# A nanobody on the helical face of a DUF1330 protein

The surface this nanobody covered was built mostly from two helical stretches of its target, a DUF1330 domain-containing protein from Alphaproteobacteria. One offered isoleucine, leucine and tyrosine among polar neighbours, while the other was rich in acids and amides. All structures and changes in binding described here were computed, and none was measured.

Target sequence: MAAYMLVSAKIYNPNQFAEYGKKMEQLIKIYSGEYLAKGSISDILEGYFDKSRKILIAKYPTLEQIHDMWNSEEYKKIKKIRKDVADVDVIIIDGIDS

Starting nanobody: EVQLAESGGGLVEPGGSLRLSCAASGRTDSIQVMGWGRQAPGKQRELVATIYSRGTLEYVDSVKGRFTISRDNAKNTVYLQMNSLKPEDTAVYYCNARFFDDDGEYAESWGQGTQVTVSS

Computed backbone of the complex, before any changes:
């Protein structure tokens, strides 16, 4: 059953955050993840959202695998790259069965 | 930068067992994920078992309950215990490692393969 990681980031230092992004893309590939969507909010159709934030959606084979990646020593190193350069919110959700 | 050497293949009767081993060498401290794939004649290679850096295991449905992947980090070795083997499991089995290369980019290595033949 697939699982999804959703990221919302308000970026203060675009060059350093891009460095984080490049390494994160590689780690996601290692963990059999794939990007489904990445970029700016195209439109807000209802409700409040901060349109300045960048959104990323990644699909993984399982929830447990996302947790394995998140708690890995390599992710701990990569996460330091984004310290103090962005406000980042990350959630994970289970996919609908199949 | 990562070299993989498989062993343990052979000929076995249906219902039998084999244990495959894979020793990694080279830049082994860069390895993040290891696994086993297989390629049957005329088919594409498929990953069948994976062990992630913190021990999470993943299997394709066709081998769940019959195959077990495990790892000995001290030896940089992964194993595939294959039980209740079926003729459909006949394939060349390849060890797989996913790692970061010297430039910090995603890289993947496959071993030379070891033949597993299940015949009655």
């Amino acid at each position: 059953m697939a699982a999804y990681m959703l990221v919302s980031a308000k970026i203060y230092n675009p060059n350093q955050f891009a460095e984080y992004g490049k390494k994160m893309e590689q780690l996601i590939k290692i963990y059999s993840g794939e990007y489904l969507a990445k970029g700016s909010i195209s439109d807000i159709l209802e409700g409040y959202f901060d349109k300045s934030r960048k959104i990323l959606i990644a699909k993984y084979p399982t929830l447990e695998q996302i947790h394995d990646m998140w708690n890995s020593e390599e992710y701990k190193k990569i996460k330091k790259i984004r310290k103090d350069v962005a406000d980042v919110d990350v959630i994970i959700i289970d996919g609908i069965d199949s | 930068e990562v070299q993989l050497a498989e062993s343990g293949g052979g000929l076995v009767e249906p219902g039998g067992s084999l244990r495959l081993s894979c020793a990694a060498s080279g830049r082994t401290d860069s390895i993040q994920v290891m696994g086993w794939g297989r390629q049957a004649p005329g088919k594409q290679r498929e990953l069948v078992a994976t062990i992630y850096s913190r021990g999470t295991l993943e299997y394709v449905d066709s081998v769940k309950g019959r195959f077990t992947i495990s790892r000995d980090n001290a030896k940089n070795t992964v194993y595939l215990q294959m039980n209740s083997l079926k003729p459909e499991d006949t394939a060349v089995y390849y060890c797989n490692a996913r790692f970061f290369d010297d430039d910090g980019e995603y890289a993947e290595s496959w071993g030379q393969g070891t033949q597993v033949t299940v015949s009655s």

Numbering runs sequentially along each chain rather than following an antibody scheme. At the start, the binder's CDR1 and CDR3 converged on target I30, while CDR2 lay around target D68. Each variant was made from the working design, the best up to that point, and compared with it.

## The loops across the helices

The first variant combined Y to T at position 52, T to I at 56, E to Y at 58 and F to Y at 100, and its predicted association with the target deteriorated sharply. It could not be placed reliably on the target. Binder Y52 had covered target Y31, Q65 and D68, T56 had hydrogen-bonded to D68, and F100 had rested among target Q26, L27, I30 and E74. Any of these might have suffered.

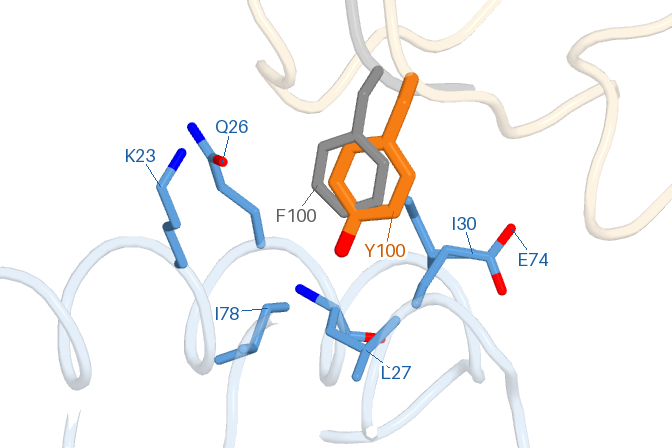
F to Y at position 100 near target L27, I30 and E74, with the old side chain gray, the new one orange and the target blue. Each close-up shows one of several predicted models, with close polar atoms joined by dashes; some don't hold up in repeat predictions, and the text doesn't count them.

For R to L at position 54, predicted affinity improved. Leucine kept the backbone hydrogen bond to target D68 and still leaned against D68 and N71, though no longer S72. Elsewhere, binder Y52 lost its bond to target Q65, and S53 its side-chain bonds to target Y31 and D68. These losses do not explain a gain, but the site apparently needed no positive charge. L54 was carried forward.

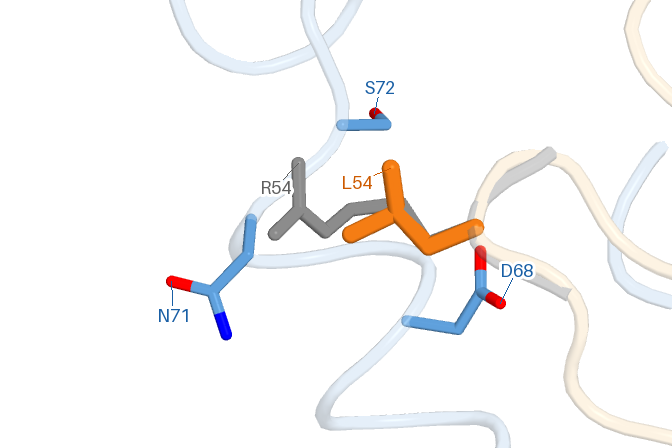
R to L at position 54, beside target D68, N71 and S72.

When F to K was made at position 100, computed binding went down steeply. No dependable binding arrangement emerged. The phenylalanine had covered target L27 and I30, so lysine probably brought a charge to a patch that preferred hydrocarbon, despite target E74 nearby.

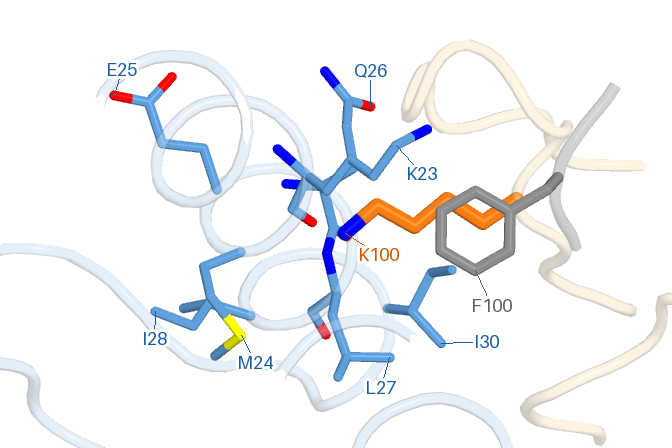
F to K at position 100, laid onto the earlier design's pose near target Q26, L27 and I30.

Computationally, the variant carrying Y to F at position 52, F to G at 99, D to S at 102 and Y to H at 106 bound more favorably than the working design. F52 gave up the hydrogen bond to target S32 but still covered Y31, Q65 and D68, suggesting that the ring mattered more than the hydroxyl. H106 kept the backbone bond to target Q26 and lay against K29 and I30. Position 99 only grazed the target, and 102 had no lasting contact. All four mutations were kept, and none can be credited alone.

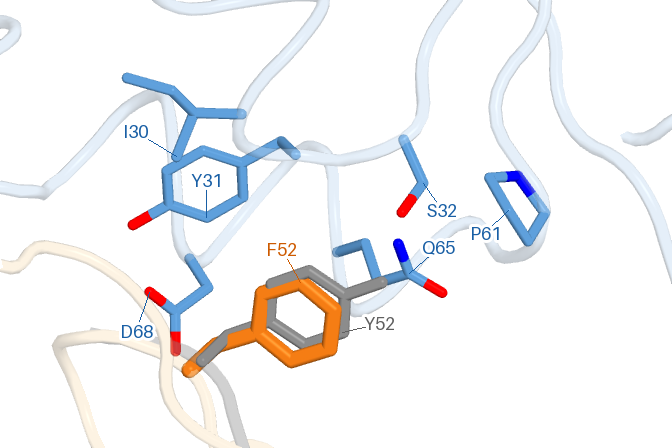
Y to F at position 52, with target Y31, S32, Q65 and D68.

## The CDR2 turn and the middle of CDR3

Together, S to M at position 53, F to E at 100 and E to L at 105 were predicted to impair binding severely. The complex could not be modelled with confidence. Glutamate replaced a ring that had touched target I30 and the acidic E74, a plausible mismatch, and methionine may have crowded the turn at target D68. Binder E105 had only skimmed the target.

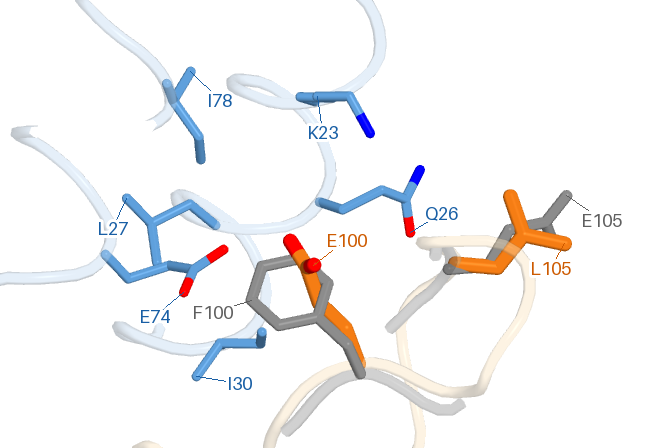
F to E at position 100 and E to L at 105, laid onto the earlier design's pose near target Q26, I30 and E74.

With S to G at position 53, the modelled association weakened greatly. The backbone hydrogen bond to target D68 survived, so the contacts do not account for the drop. Glycine may have made the turn too flexible to present its backbone well.

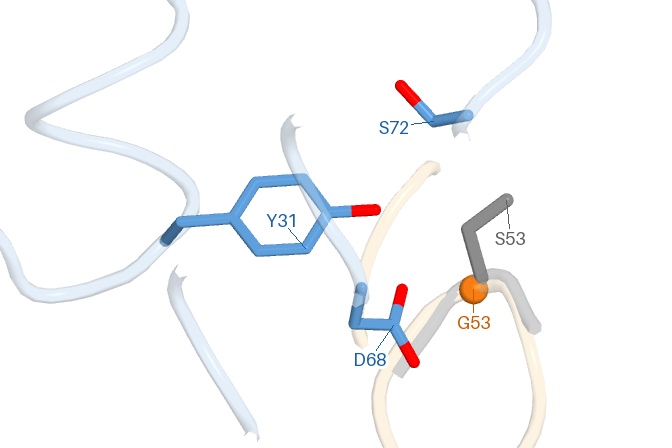
S to G at position 53, beside target Y31, D68 and S72.

Predicted affinity was badly compromised for the combination of F to Y at position 52, L to M at 54, G to D at 99 and H to N at 106. Y52 added a hydrogen bond to target Q65, as did binder E58, and M54 touched the same residues as the leucine. N106 gained a bond to target Q26 but left K29, D99 put a charge near target I30, and binder V33 lost contact with target Y31. The cause was unclear, but extra hydrogen bonds did not offset it.

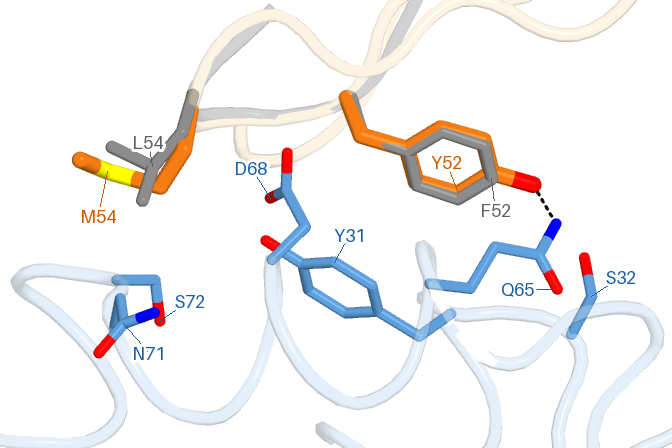
F to Y at position 52 and L to M at 54, with target Y31, Q65, D68 and N71.

Making G to Q at position 55, E to D at 58 and F to S at 100 sent computed binding far down. The binder's placement became uncertain. Serine offered little to cover target L27 and I30, and glutamine may have strained the turn where binder G55 had bonded to target D68. Binder E58 had been only marginally involved.

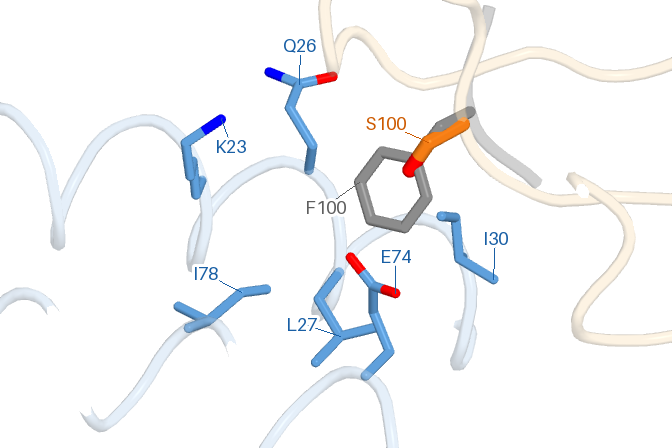
F to S at position 100, laid onto the earlier design's pose near target L27, I30 and E74.

In the calculation, L to M at position 54, G to F at 99 and F to L at 100 together outperformed the working design. M54 preserved the contacts with target D68, N71 and S72, and the restored F99 merely brushed I30. L100 no longer reached target L27 but still met Q26, I30 and E74, so an aromatic ring was apparently dispensable there. Binder R98 settled against target I30 and H106 gained a hydrogen bond to Q26, perhaps reflecting a better-seated CDR3. This became the working design.

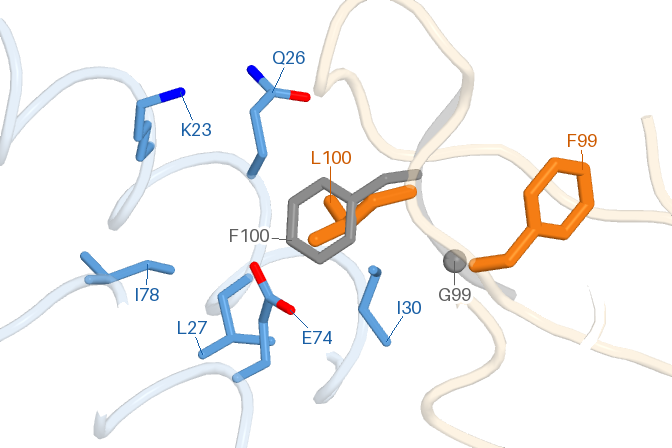
F to L at position 100 and G to F at 99, near target Q26, I30 and E74.

S to N at position 53, T to I at 56 and G to S at 104 probably impaired binding heavily, according to the model. No trustworthy complex resulted. Binder T56 had held target D68 through both backbone and side chain, and isoleucine lacks the hydroxyl for the latter. The larger N53 could also have disturbed the turn, whereas G104 had hardly met the target.

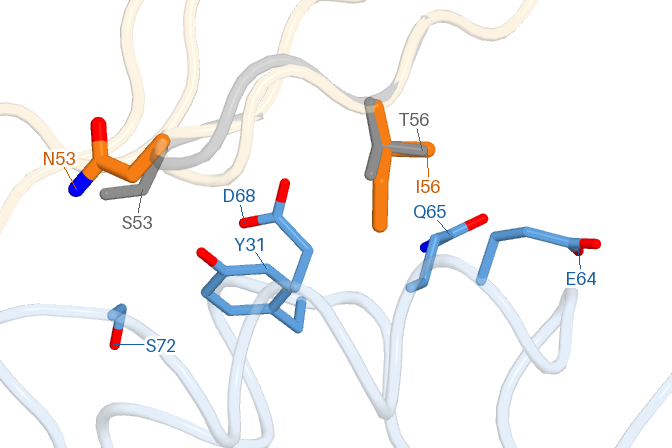
T to I at position 56 and S to N at 53, laid onto the earlier design's pose near target Y31, E64 and D68.

## Around target I30 and the edge of CDR2

With L to V at position 100, the predicted association fell off markedly. Valine left target Q26 and scarcely reached I30 and E74, and binder V33 also lost its contact with I30. Being nonpolar was evidently not enough: the side chain seemed to need leucine's length.

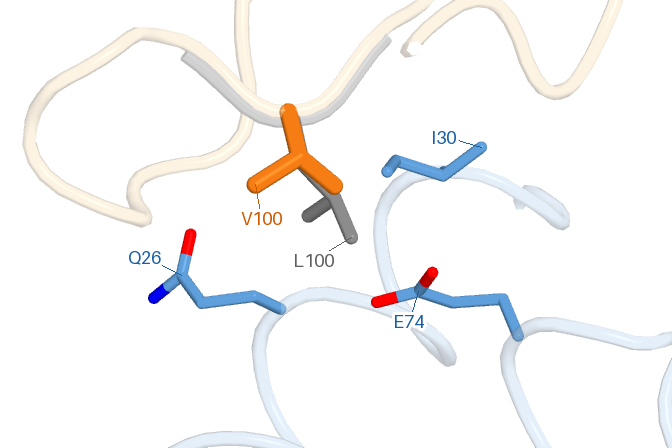
L to V at position 100, with target Q26, I30 and E74.

For V to F at position 33, computed affinity was much poorer. The model found no convincing fit. Binder V33 had sat directly against target I30, probably in a space too small for a phenyl ring.

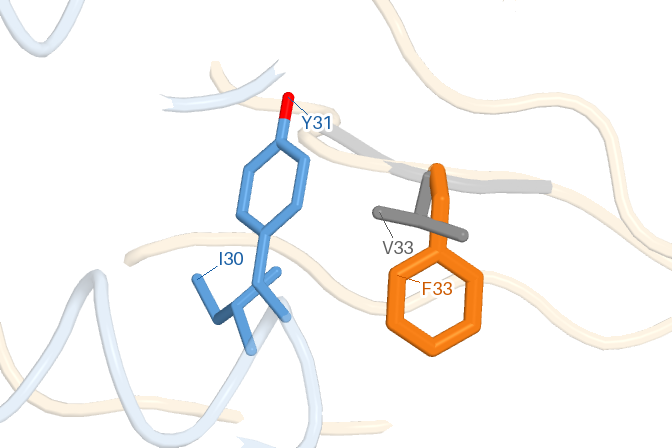
V to F at position 33, laid onto the earlier design's pose beside target I30 and Y31.

When E to L at position 58, L to G at 100 and G to R at 104 were introduced, predicted binding dropped a long way. L58 exchanged a hydrogen bond to target T62, and a nearby like charge at E64, for contact with P61. G100 left target I30 and E74 almost untouched, and R104 found no steady partner. Binder S102 gained a bond to target K23, but E105 and H106 lost their hold on Q26, as though CDR3 had shifted without its leucine.

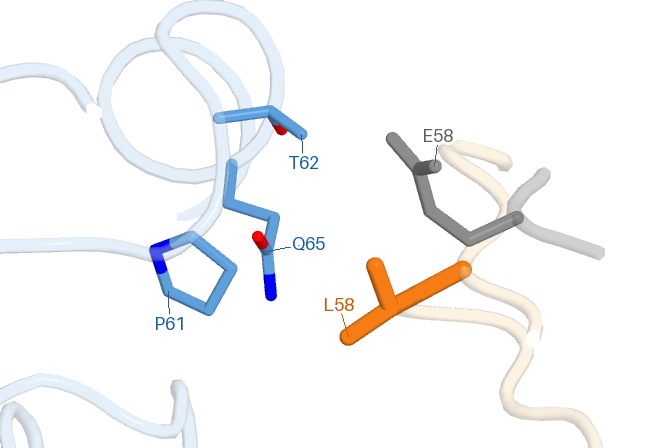
E to L at position 58, near target P61, T62 and Q65.

Computationally, the variant with M to Q at position 54, E to K at 58, L to F at 100 and H to Y at 106 bound less well than the working design. Q54 kept methionine's contacts, F100 regained target L27, and binder S53 recovered its side-chain bonds to target Y31 and D68. Against that, K58 lost the bond to target T62, Y106 kept only its backbone bond at target Q26, and binder E105 came away from Q26. Those losses may have outweighed the gains.

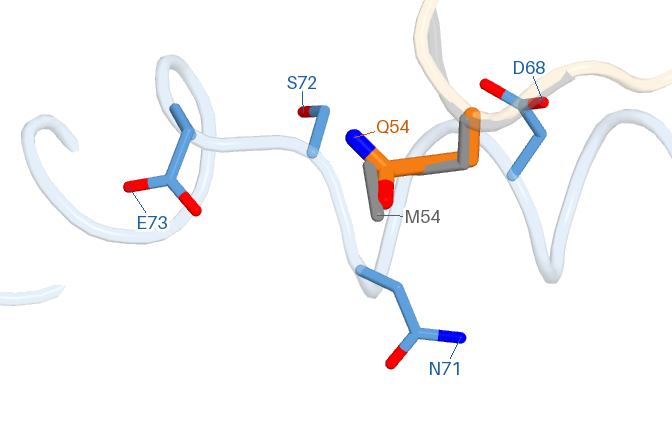
M to Q at position 54, beside target D68, N71 and S72.

## The flanks of CDR3 and their neighbours

The set of Q to R at position 32, F to Y at 52, T to R at 56 and R to V at 98 was expected to damage binding severely. Its position on the target was unresolved. Binder R98 had hydrogen-bonded to target S32 and the backbone of I30, which a valine side chain cannot do. The new arginines may also have been too bulky where binder Q32 had met target L27, I30 and E74, and T56 had met D68.

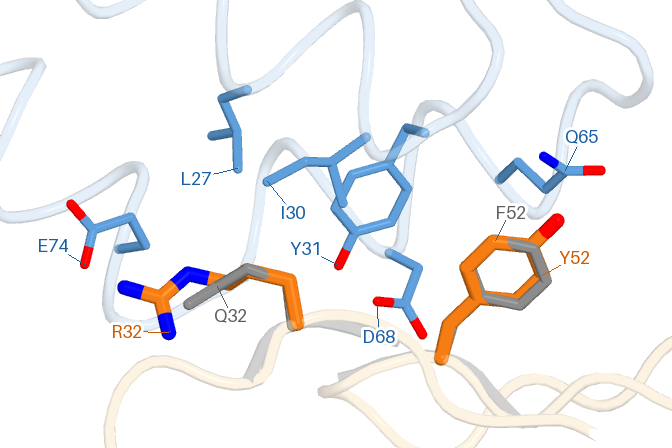
Q to R at position 32 and F to Y at 52, laid onto the earlier design's pose near target I30, Y31, D68 and E74.

With Q to D at position 32, G to L at 55 and H to T at 106, the modelled association deteriorated greatly. Binder D32 hydrogen-bonded to target Y31 but left L27 and I30 and sat near the like charge of E74. L55 lost the backbone bond to target D68, although binder S53 gained bonds to D68 and Y31. T106 bonded well to target Q26 but no longer covered K29 and I30. New polar contacts seemed a poor trade for this lost packing.

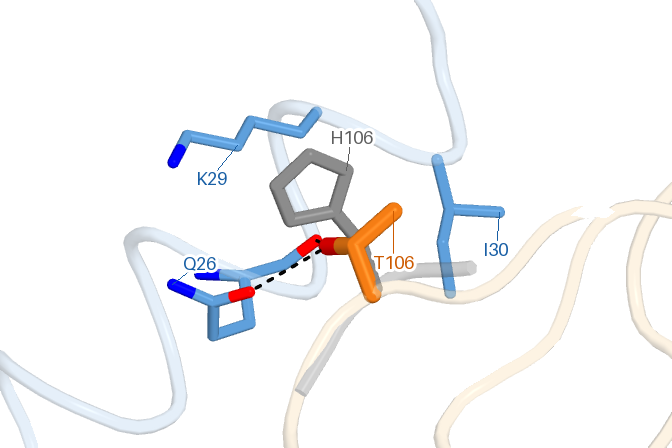
H to T at position 106, with target Q26, K29 and I30.

For F to L at position 99, predicted affinity was essentially unaltered. Either side chain only grazed target I30, consistent with a peripheral role. The working design kept its phenylalanine.

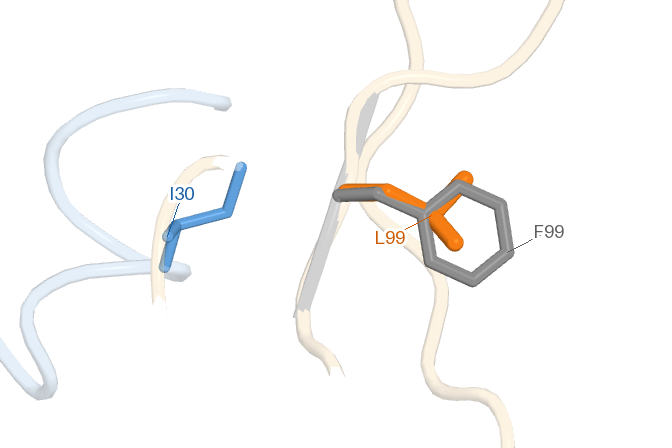
F to L at position 99, near target I30.

Making T to N at position 56, R to L at 98 and H to L at 106 lowered computed binding drastically. No reliable complex was obtained. The leucines could not reproduce the side-chain hydrogen bonds from binder R98 to target I30 and S32, or from H106 to Q26. Asparagine, though polar, may not have matched threonine's geometry at target D68.

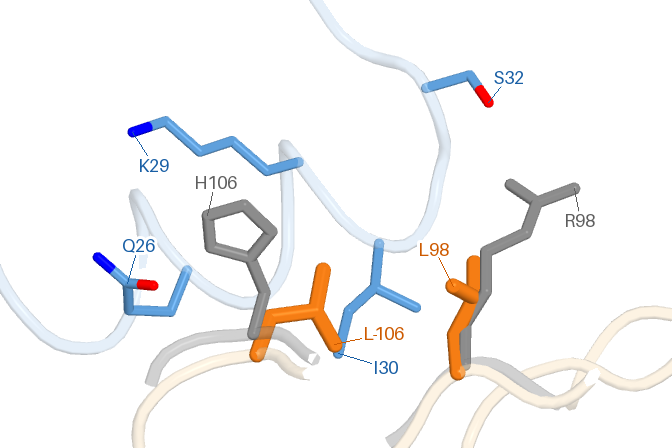
H to L at position 106 and R to L at 98, laid onto the earlier design's pose near target Q26, K29, I30 and S32.

In the model, the variant carrying T to I at position 56, F to L at 99 and H to R at 106 bound far less favorably than the working design. It too could not be confidently positioned. Since L99 alone had been neutral, suspicion fell on the missing hydroxyl at target D68, or on arginine beside the positive target K29.

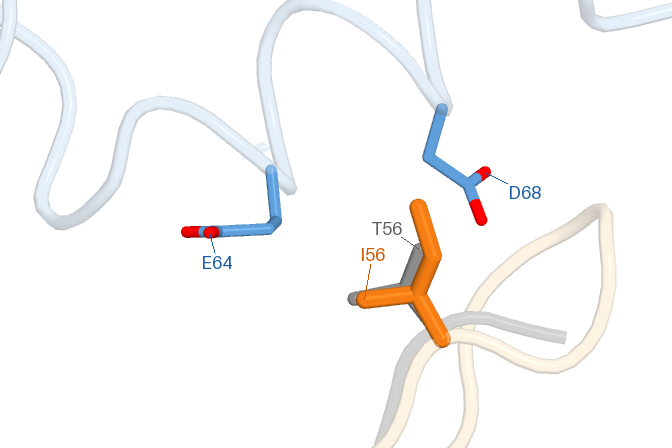
T to I at position 56, laid onto the earlier design's pose beside target E64 and D68.

## What this surface asks of a binder

The best design overall differed from the start by Y to F at position 52, R to M at 54, F to L at 100, D to S at 102 and Y to H at 106. It was predicted to bind far better than the starting nanobody, with a confidently modelled interface.

Final nanobody: EVQLAESGGGLVEPGGSLRLSCAASGRTDSIQVMGWGRQAPGKQRELVATIFSMGTLEYVDSVKGRFTISRDNAKNTVYLQMNSLKPEDTAVYYCNARFLDSDGEHAESWGQGTQVTVSS

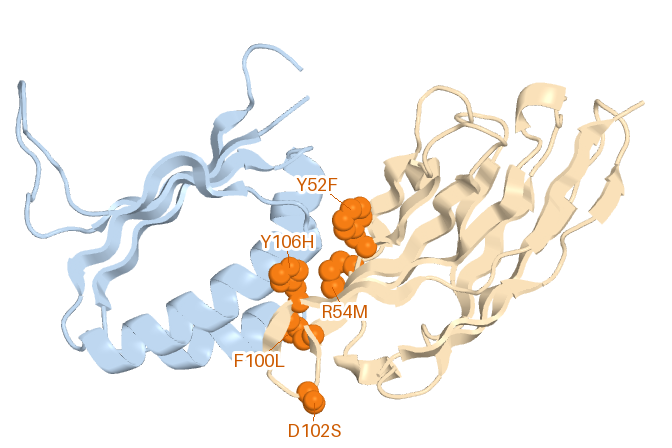
The final complex, with the target pale blue, the binder pale orange and side chains that differ from the start as orange spheres.

The predictions favored close coverage of target I30 by binder Q32, V33, R98, L100 and H106. Position 100 suited a sizeable nonpolar side chain, leucine or phenylalanine, and position 33 a compact one. R98 and H106 combined packing with hydrogen bonds to target I30, S32 and Q26, though neither was mutated alone.

At target D68, the predictions favored keeping the backbone hydrogen bonds from binder positions 53 to 56, with serine at 53, an uncharged leucine or methionine at 54, glycine at 55 and threonine at 56. The evidence for the last two came only from combined mutations. An aromatic ring at 52 covered target Y31 and Q65, while the peripheral position 99 accepted phenylalanine or leucine equally.

The modelled results argued against short or charged side chains at binder position 100, a bulky ring at 33 and glycine at 53, and against giving up close packing merely to add hydrogen bonds.